# A nanobody against an HPt domain-containing protein

The target, an HPt domain-containing protein from Polaribacter: MQIENILTSEVVDLTSLKSFFSSDKDSLIQLVTVYLSDTKPRLALLKKSMDNVNYEEVRSICHFLKSSLGLMGVSCLEEITSLEKRAQNLDPEPIINERLQPITKVLDESIVEYQRILDQLQAL

The starting nanobody, numbered sequentially along its chain: EVQLVESGGGLVQAGGSLRLSCAASGSISDDDIVGWYRQAPGKQRVVVASILTGDVTIYSNSVKGRFTISRDNAKNTVYLQMNSLKPEDTAVYYCWLFGADRRSYWGQGTQVTVSS

Computed backbone of the complex, before any changes:
């Protein structure tokens, strides 16, 4: 199976990843591995904030994830950018919680998809 | 919007070292992804090294242990320290920046030539 065939998804937009990293399997494996290791623990913290909002933690996680979500084509970049501002502005908890719901779902789906991609890359 | 200018290339003998610098015209933030690419004659431009979010670095296998990417955001500069250079490292080296806005920026490149 060729890298081009592995880099197919209906969950994440692989355009940027293909443009910048697809020519080197080892760098691609490193990139996806870093995405997963960075995102899984932060997603857990975002989910915890849905019970009792930690504003600075939400803001910091949104700030951290912006460029990686852009590069990895995860379809919540606009929502993450907006949520960062709302957390910085100390918007009411119901507003923060409402915005966290779809973000955490998209992040979960991206983790499943990138784990599949990583497994396939490592089997080459 | 952001201009990147590489410097530090040149001719060096195999086994030697060079340090490349990339100056950015605008601010480089901690949420920007930066990297170095190279293009050998007749070949595709390929990743050499990148600094991801959280200051995690990645390297192509061909340069691991020999090259080190770093950045100094206060100086808006990205570096590539190249040690133990080999003739196959001969290429034009390009600085790269990928922002949270999903825009990428490239420098014009600096030539590195490693003689045997």

All structures and outcomes here are computational predictions, untested by experiment.

## Across the CDR loops

We begin in the binder's CDR3, with D to Y at position 101. Predicted binding is improved. The aspartate has no steady partner, whereas the tyrosine rests against target T81, although binder A100 and R102 lose touch with target K66 and L77. Shedding the negative charge may matter more than the new contact. We carry Y101 into the working design.

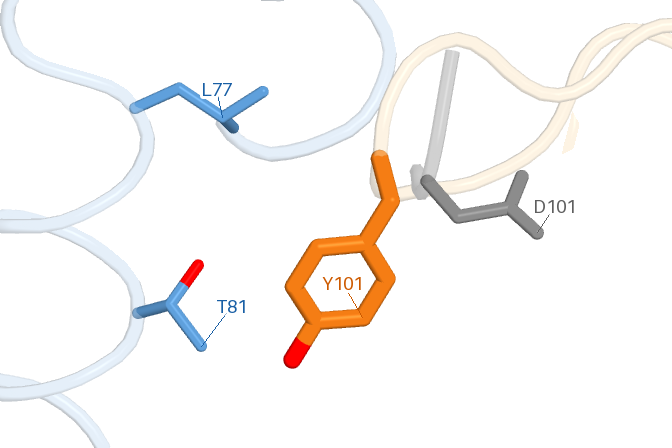
D to Y at position 101 beside target L77 and T81, with the old side chain gray, the new one orange and target residues blue. These views use one predicted model apiece and draw its polar contacts as dashes; the discussion ignores those that don't recur across predictions.

Next comes I to R at position 33, in CDR1. The modelled bond with the target is far weaker than in the working design. The isoleucine lies against target S67 and L71; with arginine, the binder cannot be placed reliably. A long, charged side chain probably fits poorly on this partly hydrophobic spot. I33 stays.

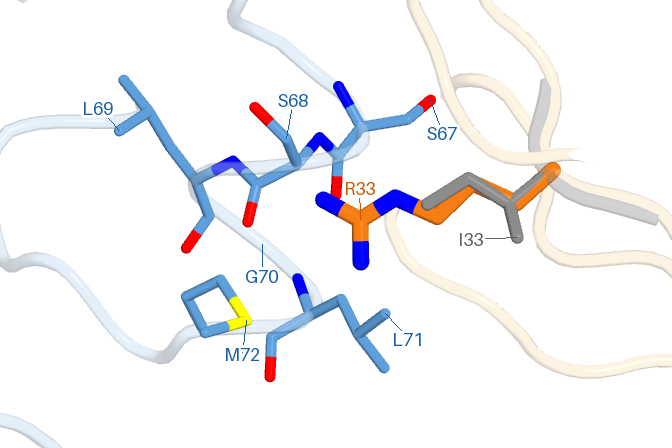
I to R at position 33, laid onto the earlier pose, near target S67 and L71.

In CDR2, T to P at position 53 improves predicted binding. Both residues touch target F64, but now binder D31 also reaches F64 and adds a hydrogen bond to target S67. Proline restricts the backbone, so it may help settle the neighbouring loops. We keep it.

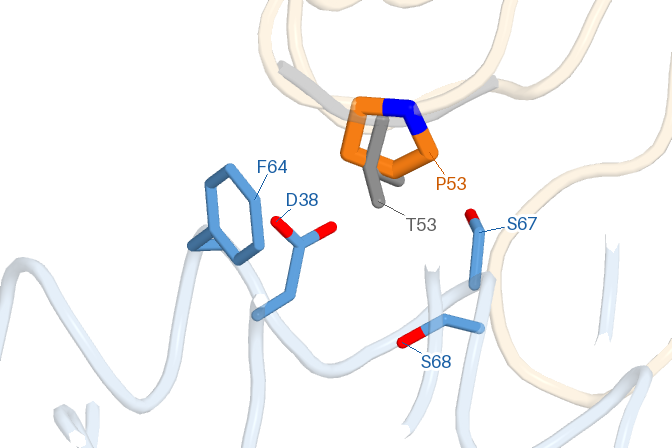
T to P at position 53, with target F64 and S67.

Staying in CDR2, we try I to A at position 58. Predicted binding is severely impaired. The isoleucine spans target F21 and Q30, and the alanine variant has no dependable docking arrangement. A methyl group is presumably too small to fill that space, and I58 remains.

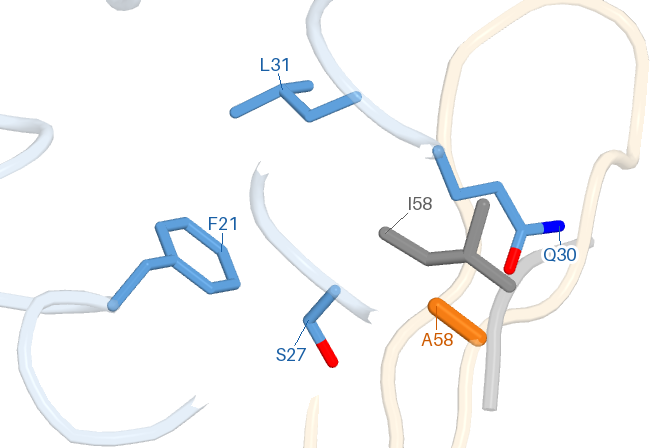
I to A at position 58, with target F21, Q30 and L31.

With S to M at position 29, in CDR1, the computed bond is about as strong as in the working design. Serine only grazes target H63, and methionine finds no lasting partner. Binder D31 loses a hydrogen bond to target S67, apparently at little cost. We stay with serine.

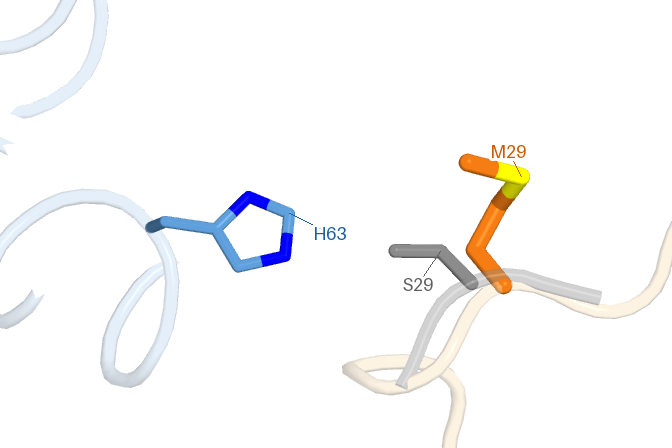
S to M at position 29, near target H63.

## Around target F20

In CDR3, F to T at position 98 greatly impairs predicted binding. The phenylalanine nestles among target S16, F20, G70 and L71, and with threonine the binder's placement becomes uncertain. A small polar side chain likely cannot replace that broad, nonpolar ring. F98 stays.

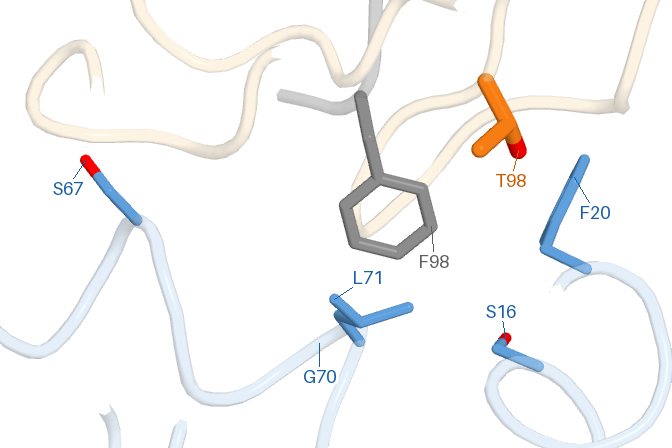
F to T at position 98, among target S16, F20, G70 and L71.

Further along CDR3, we make S to M at position 104. Modelled binding is sharply impaired. Either residue touches target F20, and binder R45 and V47 even gain contacts at target S19 and F20. But binder D30 loses its hydrogen bond to target H63, and D31 loosens from target F64 and S67. The extra bulk may tilt the binder away from those residues, so we leave the serine.

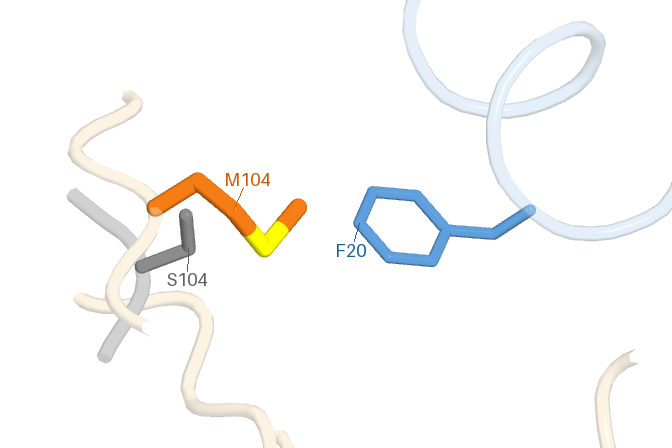
S to M at position 104, beside target F20.

## Facing target S67 and F21

This step combines D to R at position 31, in CDR1, with P to I at position 53. The predicted bond is much weaker than in the working design. The arginine keeps the backbone hydrogen bond to target S67, but leaves target F64 and brings its positive charge close to target K66. The isoleucine touches F64 and S67, while binder I33 and A100 lose S67 and Y101 loses target T81. Repulsion is plausible, though we cannot separate the substitutions. Neither is kept.

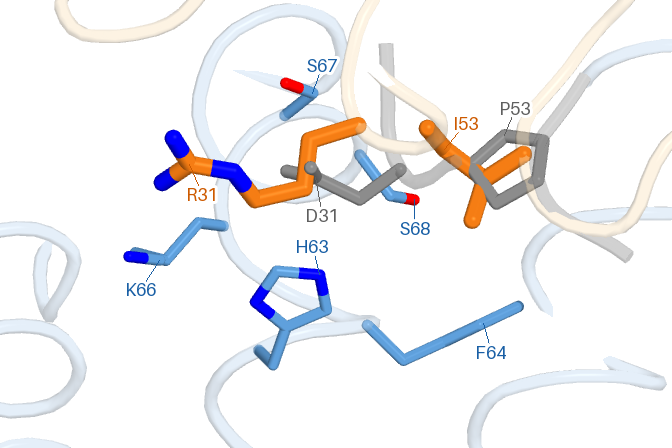
D to R at position 31 and P to I at position 53, with target H63, F64, K66 and S67.

Back in CDR3, G to R at position 99 has little effect on predicted binding. Both residues merely brush target S67. Binder A100 and Y101 gain contacts with target K66, L77 and T81, while D31 loosens from target F64 and S67. These changes may cancel out, and we retain glycine.

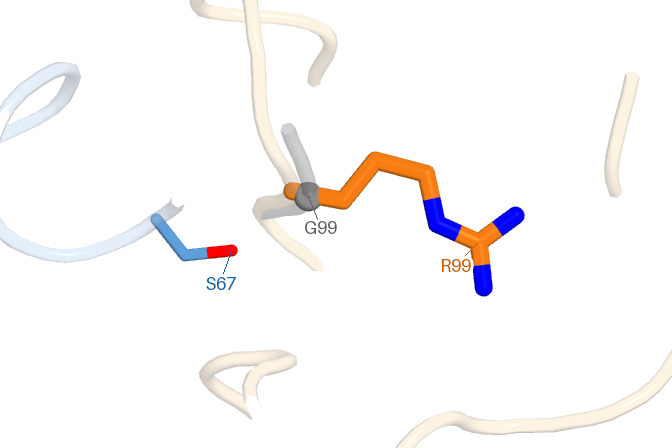
G to R at position 99, near target S67.

Now consider S to R at position 50, in CDR2. Computed binding is badly impaired. Like serine, arginine touches target F21, and it adds a salt bridge to target D24 and a hydrogen bond to the F20 backbone. Yet the whole binder shifts, gaining contacts around F21 while CDR1 pulls away from target H63 and F64. The attractive new pairing seems to cost the overall fit. S50 stays.

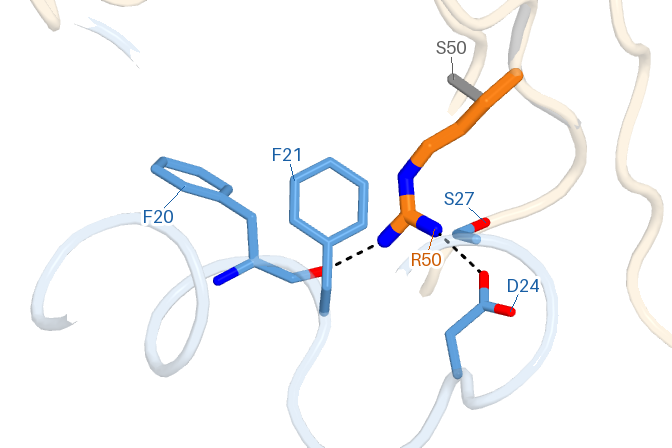
S to R at position 50, with the old binder laid onto the new pose, near target F20, F21 and D24.

## From target H63 to T81

Here we pair D to N at position 31 with Y to W at position 59, in CDR2. The modelled bond is stronger than in the working design. Asparagine keeps the contacts with target H63 and F64 and the backbone bond to S67, trading the other S67 hydrogen bond for one to the H63 backbone. Unlike aspartate, its amide can donate to a carbonyl. Tryptophan preserves tyrosine's backbone bond to target Q30, and binder I58 now reaches target L31. Either substitution could be responsible, and both go forward.

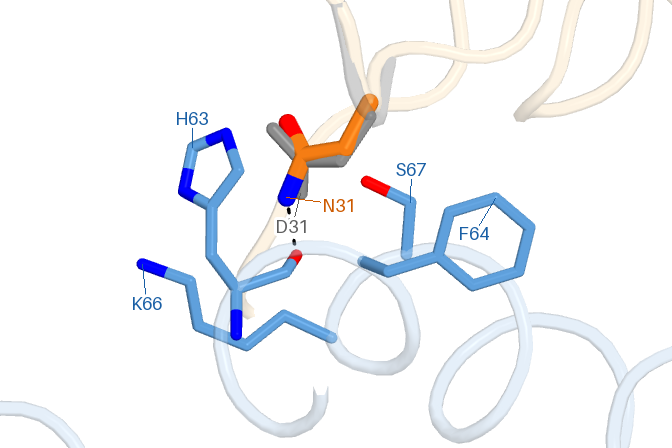
D to N at position 31, with target H63, F64 and S67.

Returning to CDR3, Y to L at position 101 leaves predicted binding about the same. Tyrosine's contact with target T81 disappears, and leucine makes no lasting replacement, which suggests that this contact contributes little. We continue with tyrosine.

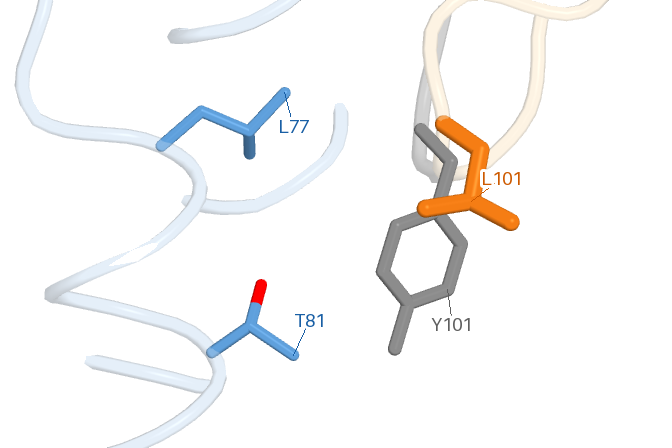
Y to L at position 101, near target L77 and T81.

The following step is N to L at position 31. Predicted binding is impaired. Leucine still touches target H63, but the F64 contact and the hydrogen bonds to H63 and S67 vanish. Binder I33 and A100 also lose target S67, and Y101 loses T81. A compact polar residue seems better at holding this region together, so N31 remains.

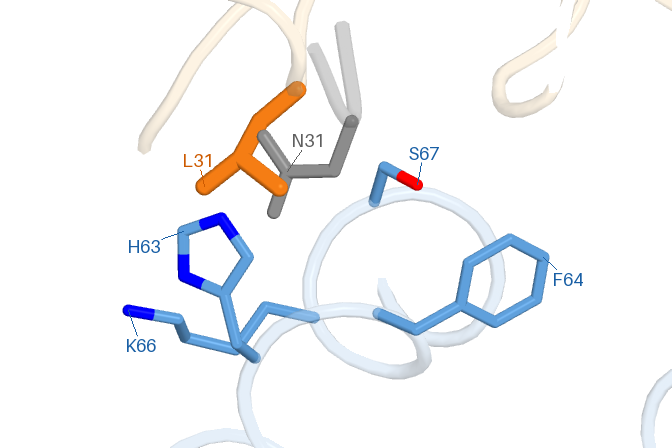
N to L at position 31, with target H63, F64 and S67.

With F to P at position 98, the computed bond is far weaker than in the working design. Proline holds none of the ring's contacts with target S16, F20, G70 and L71. Binder Y101 picks up target L77, but Y37 and A100 lose hydrogen bonds to target F20 and S67, and R102 loses its salt bridge to target D13. As with threonine, the missing ring is the likely cause. We keep F98.

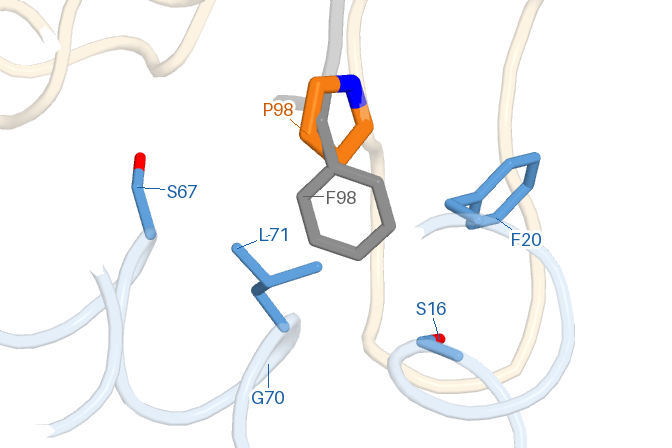
F to P at position 98, among target S16, F20, G70 and L71.

In the same loop, Y to M at position 101 makes little difference to predicted binding. Methionine leans on target L77 instead of T81. Since tyrosine, leucine and methionine fare alike, the earlier gain here probably comes from removing aspartate. Y101 stays.

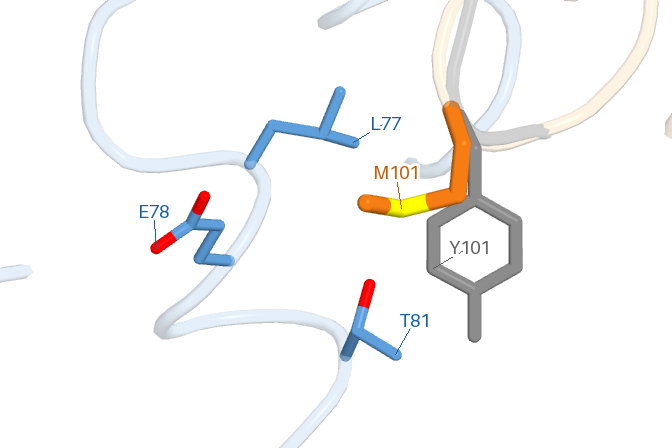
Y to M at position 101, near target L77 and T81.

## Around target L31 and G70

In CDR2, we try L to N at position 52. Modelled binding is impaired. Leucine covers target L31 and V34, whereas asparagine scarcely reaches L31. Binder I58 swaps target F21 for S27, and binder V47 loses target D24. A polar amide is probably a poor match for this hydrophobic patch, and L52 is retained.

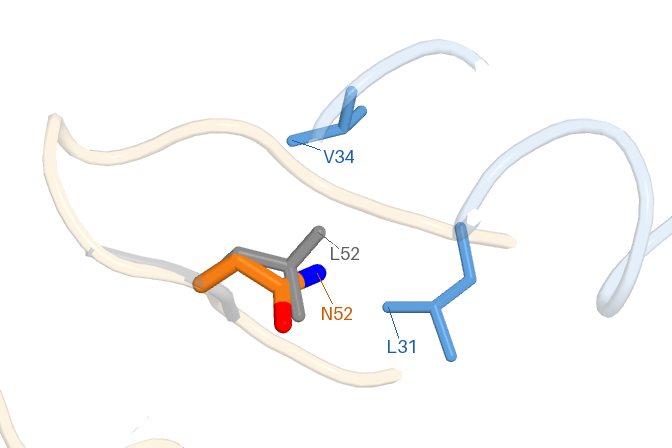
L to N at position 52, with target L31 and V34.

We then combine I to T at position 58 with R to K at position 102, in CDR3. The predicted bond is much weaker than in the working design. Threonine keeps target Q30 but loses F21 and L31. Lysine keeps the salt bridge to target D13 and still touches G70, but lacks arginine's hydrogen bond to the G70 backbone. The earlier alanine result makes position 58 a suspect, although either substitution may contribute. Neither goes forward.

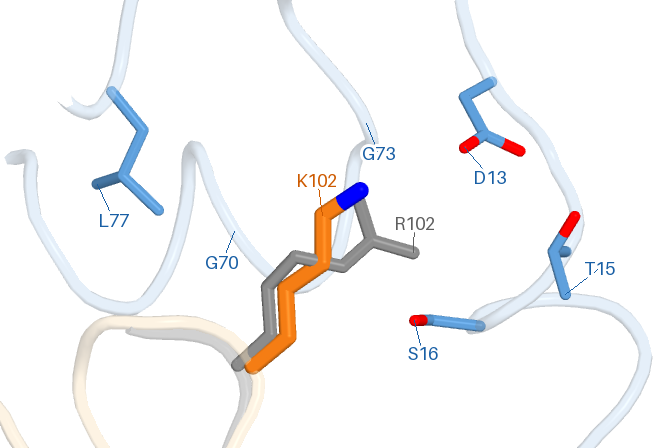
R to K at position 102, with target D13 and G70.

## The whole interface

The best design carries N31, P53, W59 and Y101. It is predicted to bind far better than the starting nanobody, and its interface is modelled with confidence.

Its sequence: EVQLVESGGGLVQAGGSLRLSCAASGSISDNDIVGWYRQAPGKQRVVVASILPGDVTIWSNSVKGRFTISRDNAKNTVYLQMNSLKPEDTAVYYCWLFGAYRRSYWGQGTQVTVSS

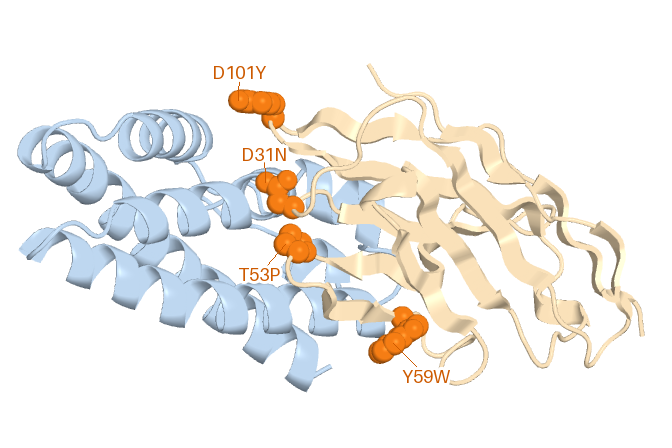
The final complex, with the target pale blue, the binder pale orange and side chains that differ from the start as orange spheres.

So what does this target want? The predictions favor substantial hydrophobic side chains over target F20, F21, L31, V34 and L71. In the binder, that means an aromatic ring at 98 and aliphatic residues at 33, 52 and 58. Binder Y37, W96 and W106 also surround target F20, though they are never varied here.

Near target H63, F64 and S67, the predictions favor proline at binder position 53 and a compact polar residue at 31, with asparagine's advantage seen only alongside W59. Binder R102 links target D13 and G70, but is never tested alone. Position 101 accepts several uncharged side chains, and 29 and 99 each tolerate the larger residue tried.

The predictions argue against shrinking the hydrophobic residues or making them polar, against crowding the small serines at binder positions 50 and 104, and, more tentatively, against positive charge beside target K66. They favor preserving the fit across the whole interface over adding an attractive contact that disturbs it.